# A nanobody against proteasome assembly chaperone 3

Target, proteasome assembly chaperone 3 from Diptera: MYNIRVLKMKDSVLLYIGQDKAESFDEMAVAMPNANNASEVIGTTIIGPPDGSGAQDLAQRLAKKLKKQVYLSLGSSVPNDRIVRPSIEKKIFDDIKNNIECF

Starting nanobody: QVQLQESGGGLVQPGGSLRLSCAASGFTFPILNMGWFRQAPGKEREFVAASDWSDGSTNYADSVKGRFTISTDNAKNTVYLQMNSLNSGDTAVYYCAAYEIDSSGLLTFNIKAYWGQGTQVTVSS

This is the structural model for those sequences.
Amino acid sequence: MYNIRVLKMKDSVLLYIGQDKAESFDEMAVAMPNANNASEVIGTTIIGPPDGSGAQDLAQRLAKKLKKQVYLSLGSSVPNDRIVRPSIEKKIFDDIKNNIECF
Amino acid sequence: QVQLQESGGGLVQPGGSLRLSCAASGFTFPILNMGWFRQAPGKEREFVAASDWSDGSTNYADSVKGRFTISTDNAKNTVYLQMNSLNSGDTAVYYCAAYEIDSSGLLTFNIKAYWGQGTQVTVSS
């Protein structure tokens, strides 16, 4: 069982994805829309190795969708393979689409 | 009961071709991704190719790019792997894999992976 944990803040949101009983917080990326070009986003890794889990790219796409600053942490147990990862990302965006008030 | 049934393996000469098939049945949720893995004796299972059924995108391992083509028949829940220009390095048991994601809960999901029994591909002169 995986959980998407959301901390909604005034102008930003933190998302953490982790597996029950195997949650870890070893990395975090941050991304935000560019103030000068709303279609651009800027992102970086602020905890852990740069983009080892793909969190930076995902944070950038989330910040573009939500039009706010996003902190993203992917637990080490979250799959990053070419088959499963796209479905996980689709789930996150579907939850945003259908429940925007939680973000 | 979830079932994956591979077929199409066999013995082939170097430079030859084979087409593998995998039919899927018994899933509770829509199949989102199907793919192929292979395992040679004494080696770890390695990724070969995958197809995302939502957008039709494909992925290949670098070792098979340009030689292998994955395709799907969504009406039959079937994935195919066309293998051309085979060489001895392609000798392995080929496994079909299918993934479903239970995404019915808000802010939760579960991943289920299913594997076939495997089909032997042997490339030998």
């Amino acid at each position: 069982m995986y959980n998407i944990r959301v901390l909604k803040m005034k102008d930003s949101v933190l998302l953490y994805i982790g597996q029950d009983k195997a949650e870890s917080f070893d990395e975090m990326a941050v991304a935000m829309p560019n103030a000068n070009n709303a279609s651009e986003v800027i992102g970086t890794t602020i905890i852990g190795p740069p983009d080892g889990s793909g969190a930076q790219d995902l944070a950038q796409r989330l910040a573009k969708k939500l039009k706010k600053q996003v902190y993203l942490s992917l637990g080490s147990s979250v799959p990053n393979d070419r088959i499963v990862r796209p479905s996980i990302e689709k789930k996150i965006f579907d939850d945003i689409k259908n429940n925007i008030e939680c973000f | 009961q979830v079932q994956l049934q591979e077929s199409g393996g066999g013995l082939v000469q170097p430079g030859g071709s084979l087409r593998l098939s995998c039919a899927a049945s018994g899933f509770t949720f829509p199949i989102l991704n199907m793919g192929w893995f292979r395992q040679a004796p004494g080696k770890e299972r390695e990724f070969v190719a995958a197809s995302d059924w939502s957008d039709g995108s494909t992925n290949y391992a670098d070792s098979v790019k340009g030689r292998f083509t994955i395709s799907t028949d969504n009406a039959k829940n079937t994935v195919y792997l066309q293998m051309n220009s085979l060489n001895s390095g392609d000798t392995a048991v080929y496994y079909c894999a299918a993934y479903e994601i239970d995404s019915s809960g808000l802010l939760t999901f579960n991943i289920k992976a299913y594997w076939g029994q495997g089909t032997q591909v042997t490339v030998s002169s």

Numbering runs sequentially along each chain, without an antibody scheme. All structures and outcomes here were predicted; none was measured.

The site combined the target's N-terminal strand (Y2, I4), a loop around R82 and I83, and the helix that follows. The nanobody's CDR3 paired its backbone with the strand and laid L107, F109 and I111 against the strand and helix. Binder N33, F37, F47, A50 and Y99 surrounded target I83.

Each step made two mutations in the binder and was compared with the baseline, the best design up to then.

## CDR3 and the R82 loop

Step 1 changed L to N at position 32 and I to S at 111, and predicted binding was greatly reduced. L32 had only grazed target S87, whereas I111 had rested against Y2, P79, V84 and I88. The variant had no reliable pose, perhaps because serine is too polar for that patch.

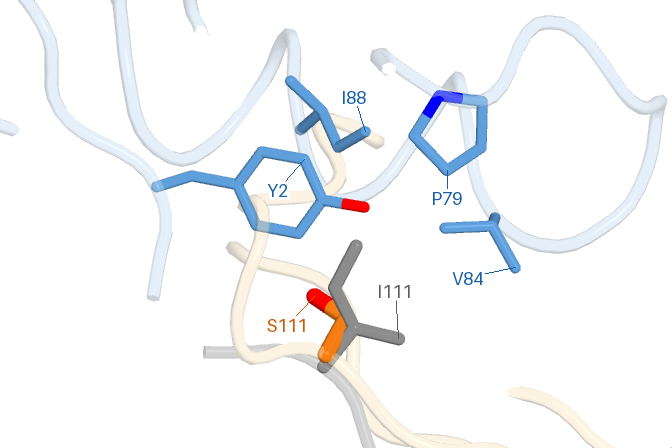
I to S at 111, overlaid on the earlier pose near Y2, P79, V84 and I88, with the old side chain gray, the new orange and target residues blue. The close-ups each come from a single predicted structure, whose polar contacts are dashed; the text goes by what most predictions agree on, which may be fewer bonds.

With Y to Q at 99 and F to Y at 109, step 2 scored far below the baseline. Y99 had covered target I83 and V84, and F109 had sat among Y2, I4, I17, I88 and K91. Both mutations added polarity to largely nonpolar contacts, and no dependable complex emerged.

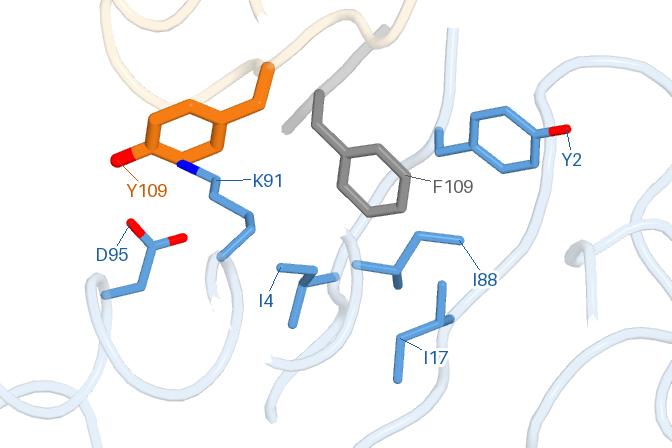
F to Y at 109, overlaid on the earlier pose near target Y2, I4, I17 and I88.

Step 3 brought N to D at 59 and I to F at 111, and computed binding went up. N59 had simply leaned on target R82; aspartate formed a salt bridge with it, a plausible source of the gain. F111 kept Y2, P79 and V84 but lost I88, and binder L107 left target F103. Both mutations entered the baseline.

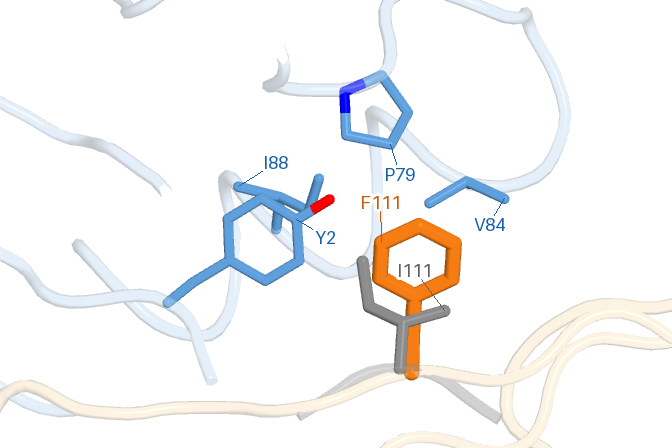
I to F at 111, with target Y2, P79, V84 and I88.

In step 4, D to Y at 59 and F to Y at 109 were predicted to diminish binding sharply. The pair removed the charge facing target R82 and added a hydroxyl to the ring that had lain against I17 and I88. The pose was too uncertain to interpret.

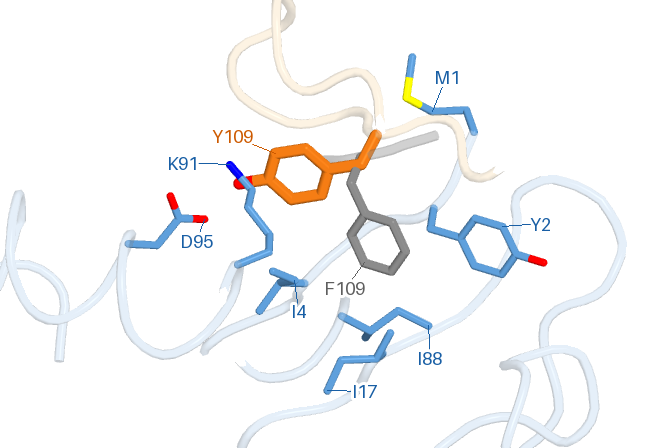
F to Y at 109, superposed on the earlier pose near target Y2, I4, I17 and I88.

Step 5, F to D at 109 and F to W at 111, was predicted to bind much worse. No trustworthy pose remained. Burying a carboxylate among target I4, I17 and I88 would be costly, and tryptophan may have crowded P79 and V84.

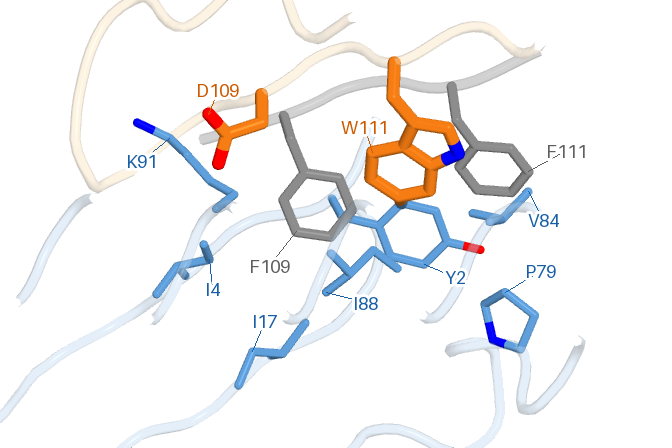
F to D at 109 and F to W at 111, with target Y2, I4, I17, P79, V84 and I88.

## Between the strand and the helix

Step 6 changed L to F at 107 and F to V at 111, and predicted binding improved. F107 kept leucine's backbone hydrogen bonds to target I4 and D95, gave up V6, and reached N99, C102 and F103. V111 only brushed the patch F111 had covered, so the new ring seems the likelier contributor. Elsewhere, binder F37 and Y99 met target D81, while L106 withdrew from D95 and N99. This became the baseline.

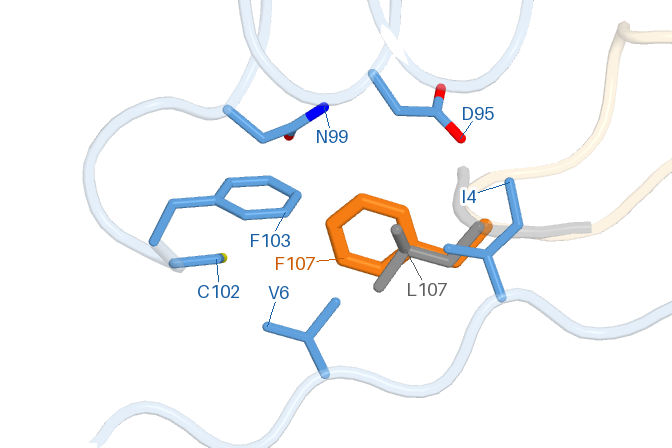
L to F at 107, with target I4, V6, D95, N99, C102 and F103.

After F to L at 107 and F to Y at 109 in step 7, computed binding went down. The pose shifted, and both residues lost their backbone pairing with the target strand. L107 kept only target F103, while Y109 lay against K91 and hydrogen-bonded to D95, as though its hydroxyl had sought a polar partner. New salt bridges from binder D52 and D55 to target K90 apparently did not compensate.

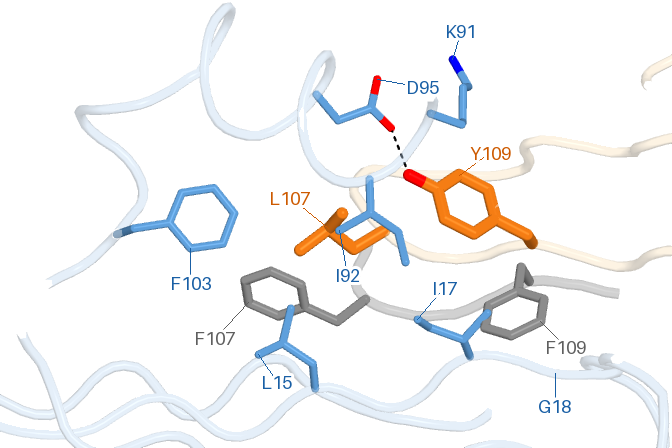
F to L at 107 and F to Y at 109, the old binder overlaid on the new pose, near target I17, K91, D95 and F103.

Step 8 paired D to L at 59 with F to Y at 109 and scored well below the baseline. L59 touched target R82 and I83 but could form no salt bridge. Y109 held its backbone bond to Y2, yet traded I17 and I88 for I92 and a hydrogen bond to D95. Binder N33 also lost hold of I83.

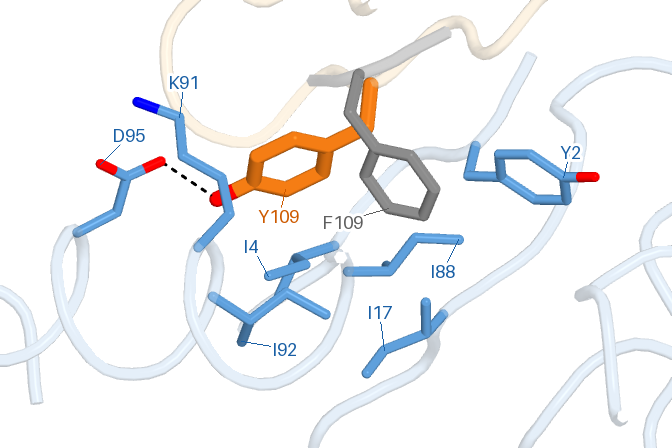
F to Y at 109, with target Y2, I4, I17, I88, I92 and D95.

For step 9, D to L at 59 and F to N at 107, predicted binding fell steeply. The model could not place the binder with confidence. The charge opposite target R82 was gone, and asparagine probably substituted poorly for a ring against I4, C102 and F103.

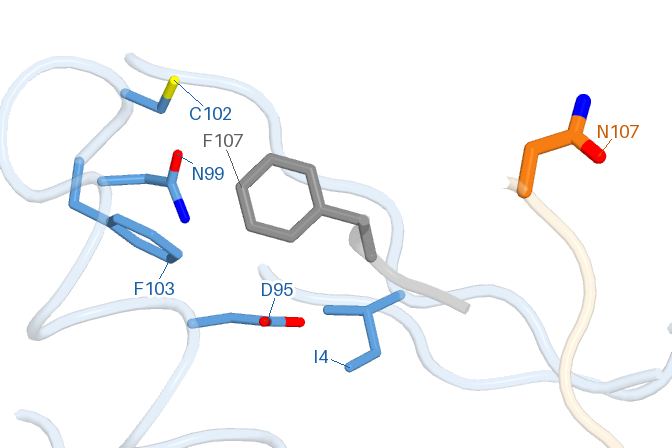
F to N at 107, overlaid on the earlier pose near target I4, C102 and F103.

Step 10 changed F to A at 107 and F to V at 109, and was predicted to bind far worse. Both backbone bonds to the target strand survived, but A107 contacted only I4, and V109 lay against just I88 and K91. Binder N33 lost its hydrogen bonds too. Strand pairing seemed insufficient without large side chains filling the space beside it.

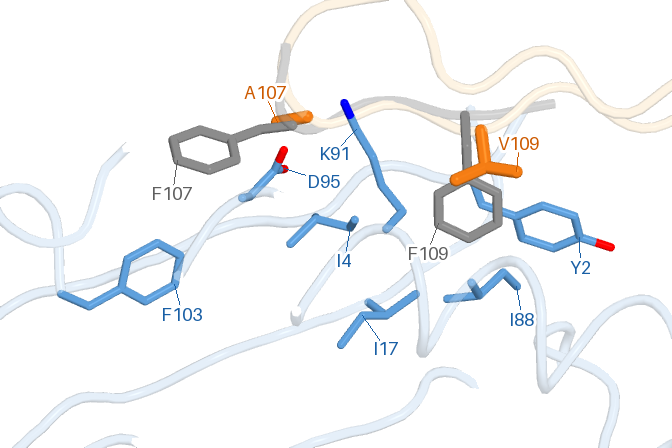
F to A at 107 and F to V at 109, with target Y2, I4, I17, I88 and F103.

T to W at 108 and F to Q at 109, in step 11, greatly reduced predicted binding. T108 had touched target M1 and made a backbone hydrogen bond to K91. The variant lacked a credible pose; either added bulk there or an amide in F109's nonpolar pocket could have been responsible.

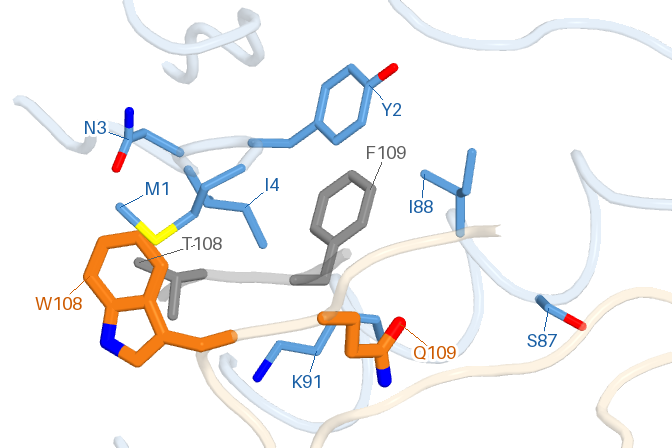
T to W at 108 and F to Q at 109, superposed on the earlier pose near target M1, Y2, I4, I88 and K91.

Step 12 combined Y to L at 99 with F to T at 109, and computed binding dropped sharply. Leucine could not reproduce Y99's hydrogen bond to target D81, and threonine offered little of F109's reach toward I4 and I17. The pose was again unresolved.

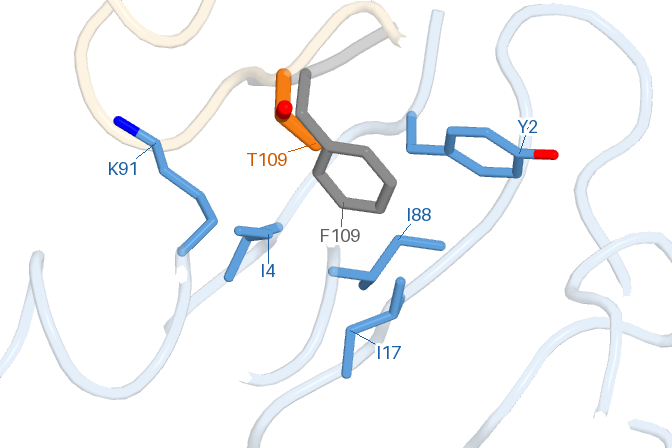
F to T at 109, with target Y2, I4, I17, I88 and K91.

## Around I83, K90 and K91

With M to L at 34 and A to W at 50, step 13 scored far below the baseline. Position 34 lost its faint contact with target I83. W50 still touched I83, as alanine had, but binder N33 lost that residue and F37 lost D81, suggesting that the large ring displaced the target loop.

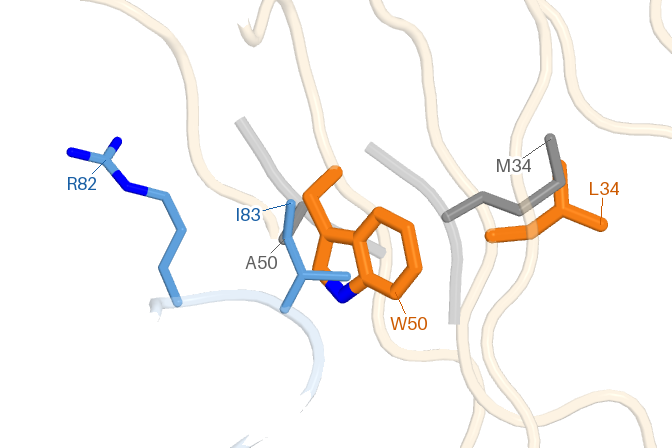
M to L at 34 and A to W at 50, with target R82 and I83.

Step 14, M to Y at 34 and D to E at 59, was predicted to diminish binding greatly. E59 preserved the salt bridge to target R82, Y34 skimmed I83 as methionine had, and binder F37 lost D81. These contacts hardly explain the drop. Position 34 usually faces a nanobody's core, where tyrosine may have fitted badly.

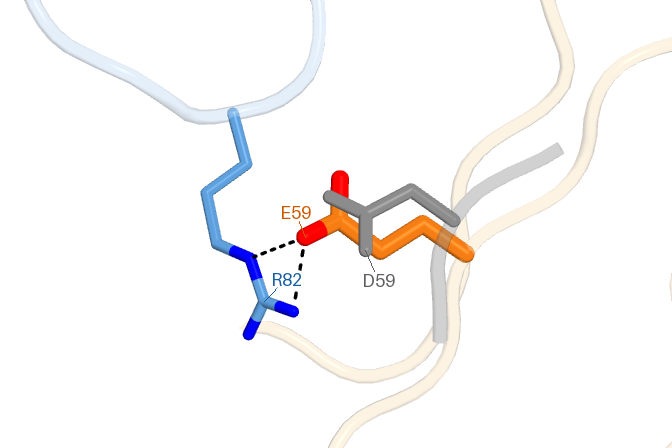
D to E at 59, with target R82.

Step 15 introduced S to D at 54 and S to R at 103, which were predicted to boost binding. S54 had scarcely reached target K90; D54 formed a salt bridge with it, as did binder D52 and D55. R103 made the same kinds of contact with K91 as serine had, so the acidic cluster is the more evident explanation. Both mutations were carried forward.

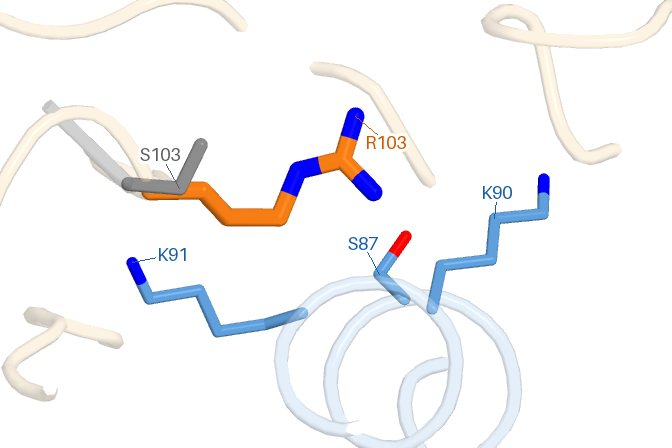
S to R at 103, with target S87, K90 and K91.

In step 16, G to L at 35 and L to K at 106 left predicted binding much reduced. L35 pressed on target I83, which glycine had hardly touched, while binder F37 lost I83 and D81, and D52 lost its bridge to K90. K106, like leucine, stayed marginal to K91 and N99. Crowding at I83 seems likely, although charge repulsion from K91 could have contributed.

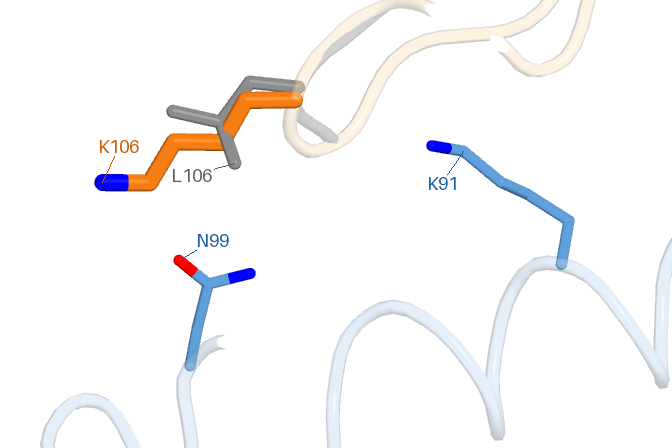
L to K at 106, with target K91 and N99.

## The interface as a whole

The best design came from step 15. It carried D54, D59, R103, F107 and V111, had a confidently modelled interface, and was predicted to bind far better than the start.

Its sequence: QVQLQESGGGLVQPGGSLRLSCAASGFTFPILNMGWFRQAPGKEREFVAASDWDDGSTDYADSVKGRFTISTDNAKNTVYLQMNSLNSGDTAVYYCAAYEIDRSGLFTFNVKAYWGQGTQVTVSS

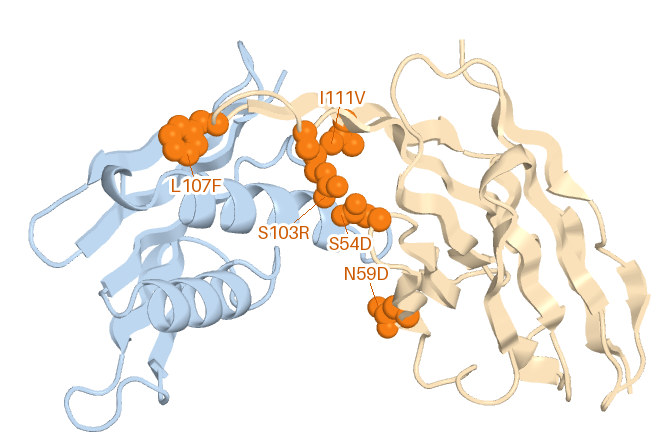
The final complex, target pale blue and binder pale orange, with side chains that differ from the start as orange spheres.

Because mutations came in pairs, individual preferences remain inferences. The predictions favor phenylalanine at binder positions 107 and 109, filling the space between the target's strand and helix while the backbone pairs with I4 and Y2. Every variant that replaced F109, even with tyrosine, scored lower. Position 111 accepted nonpolar side chains from valine to phenylalanine.

They also favor aspartate at 59 opposite target R82, and aspartates at 52, 54 and 55 around K90. Target I83 appears best enclosed by binder N33, F37, F47 and Y99, with small residues at 35 and 50. The changes to avoid, on these predictions, are small or polar side chains at 107 and 109, loss of the charge at 59, replacement of M34 or Y99, and extra bulk around I83.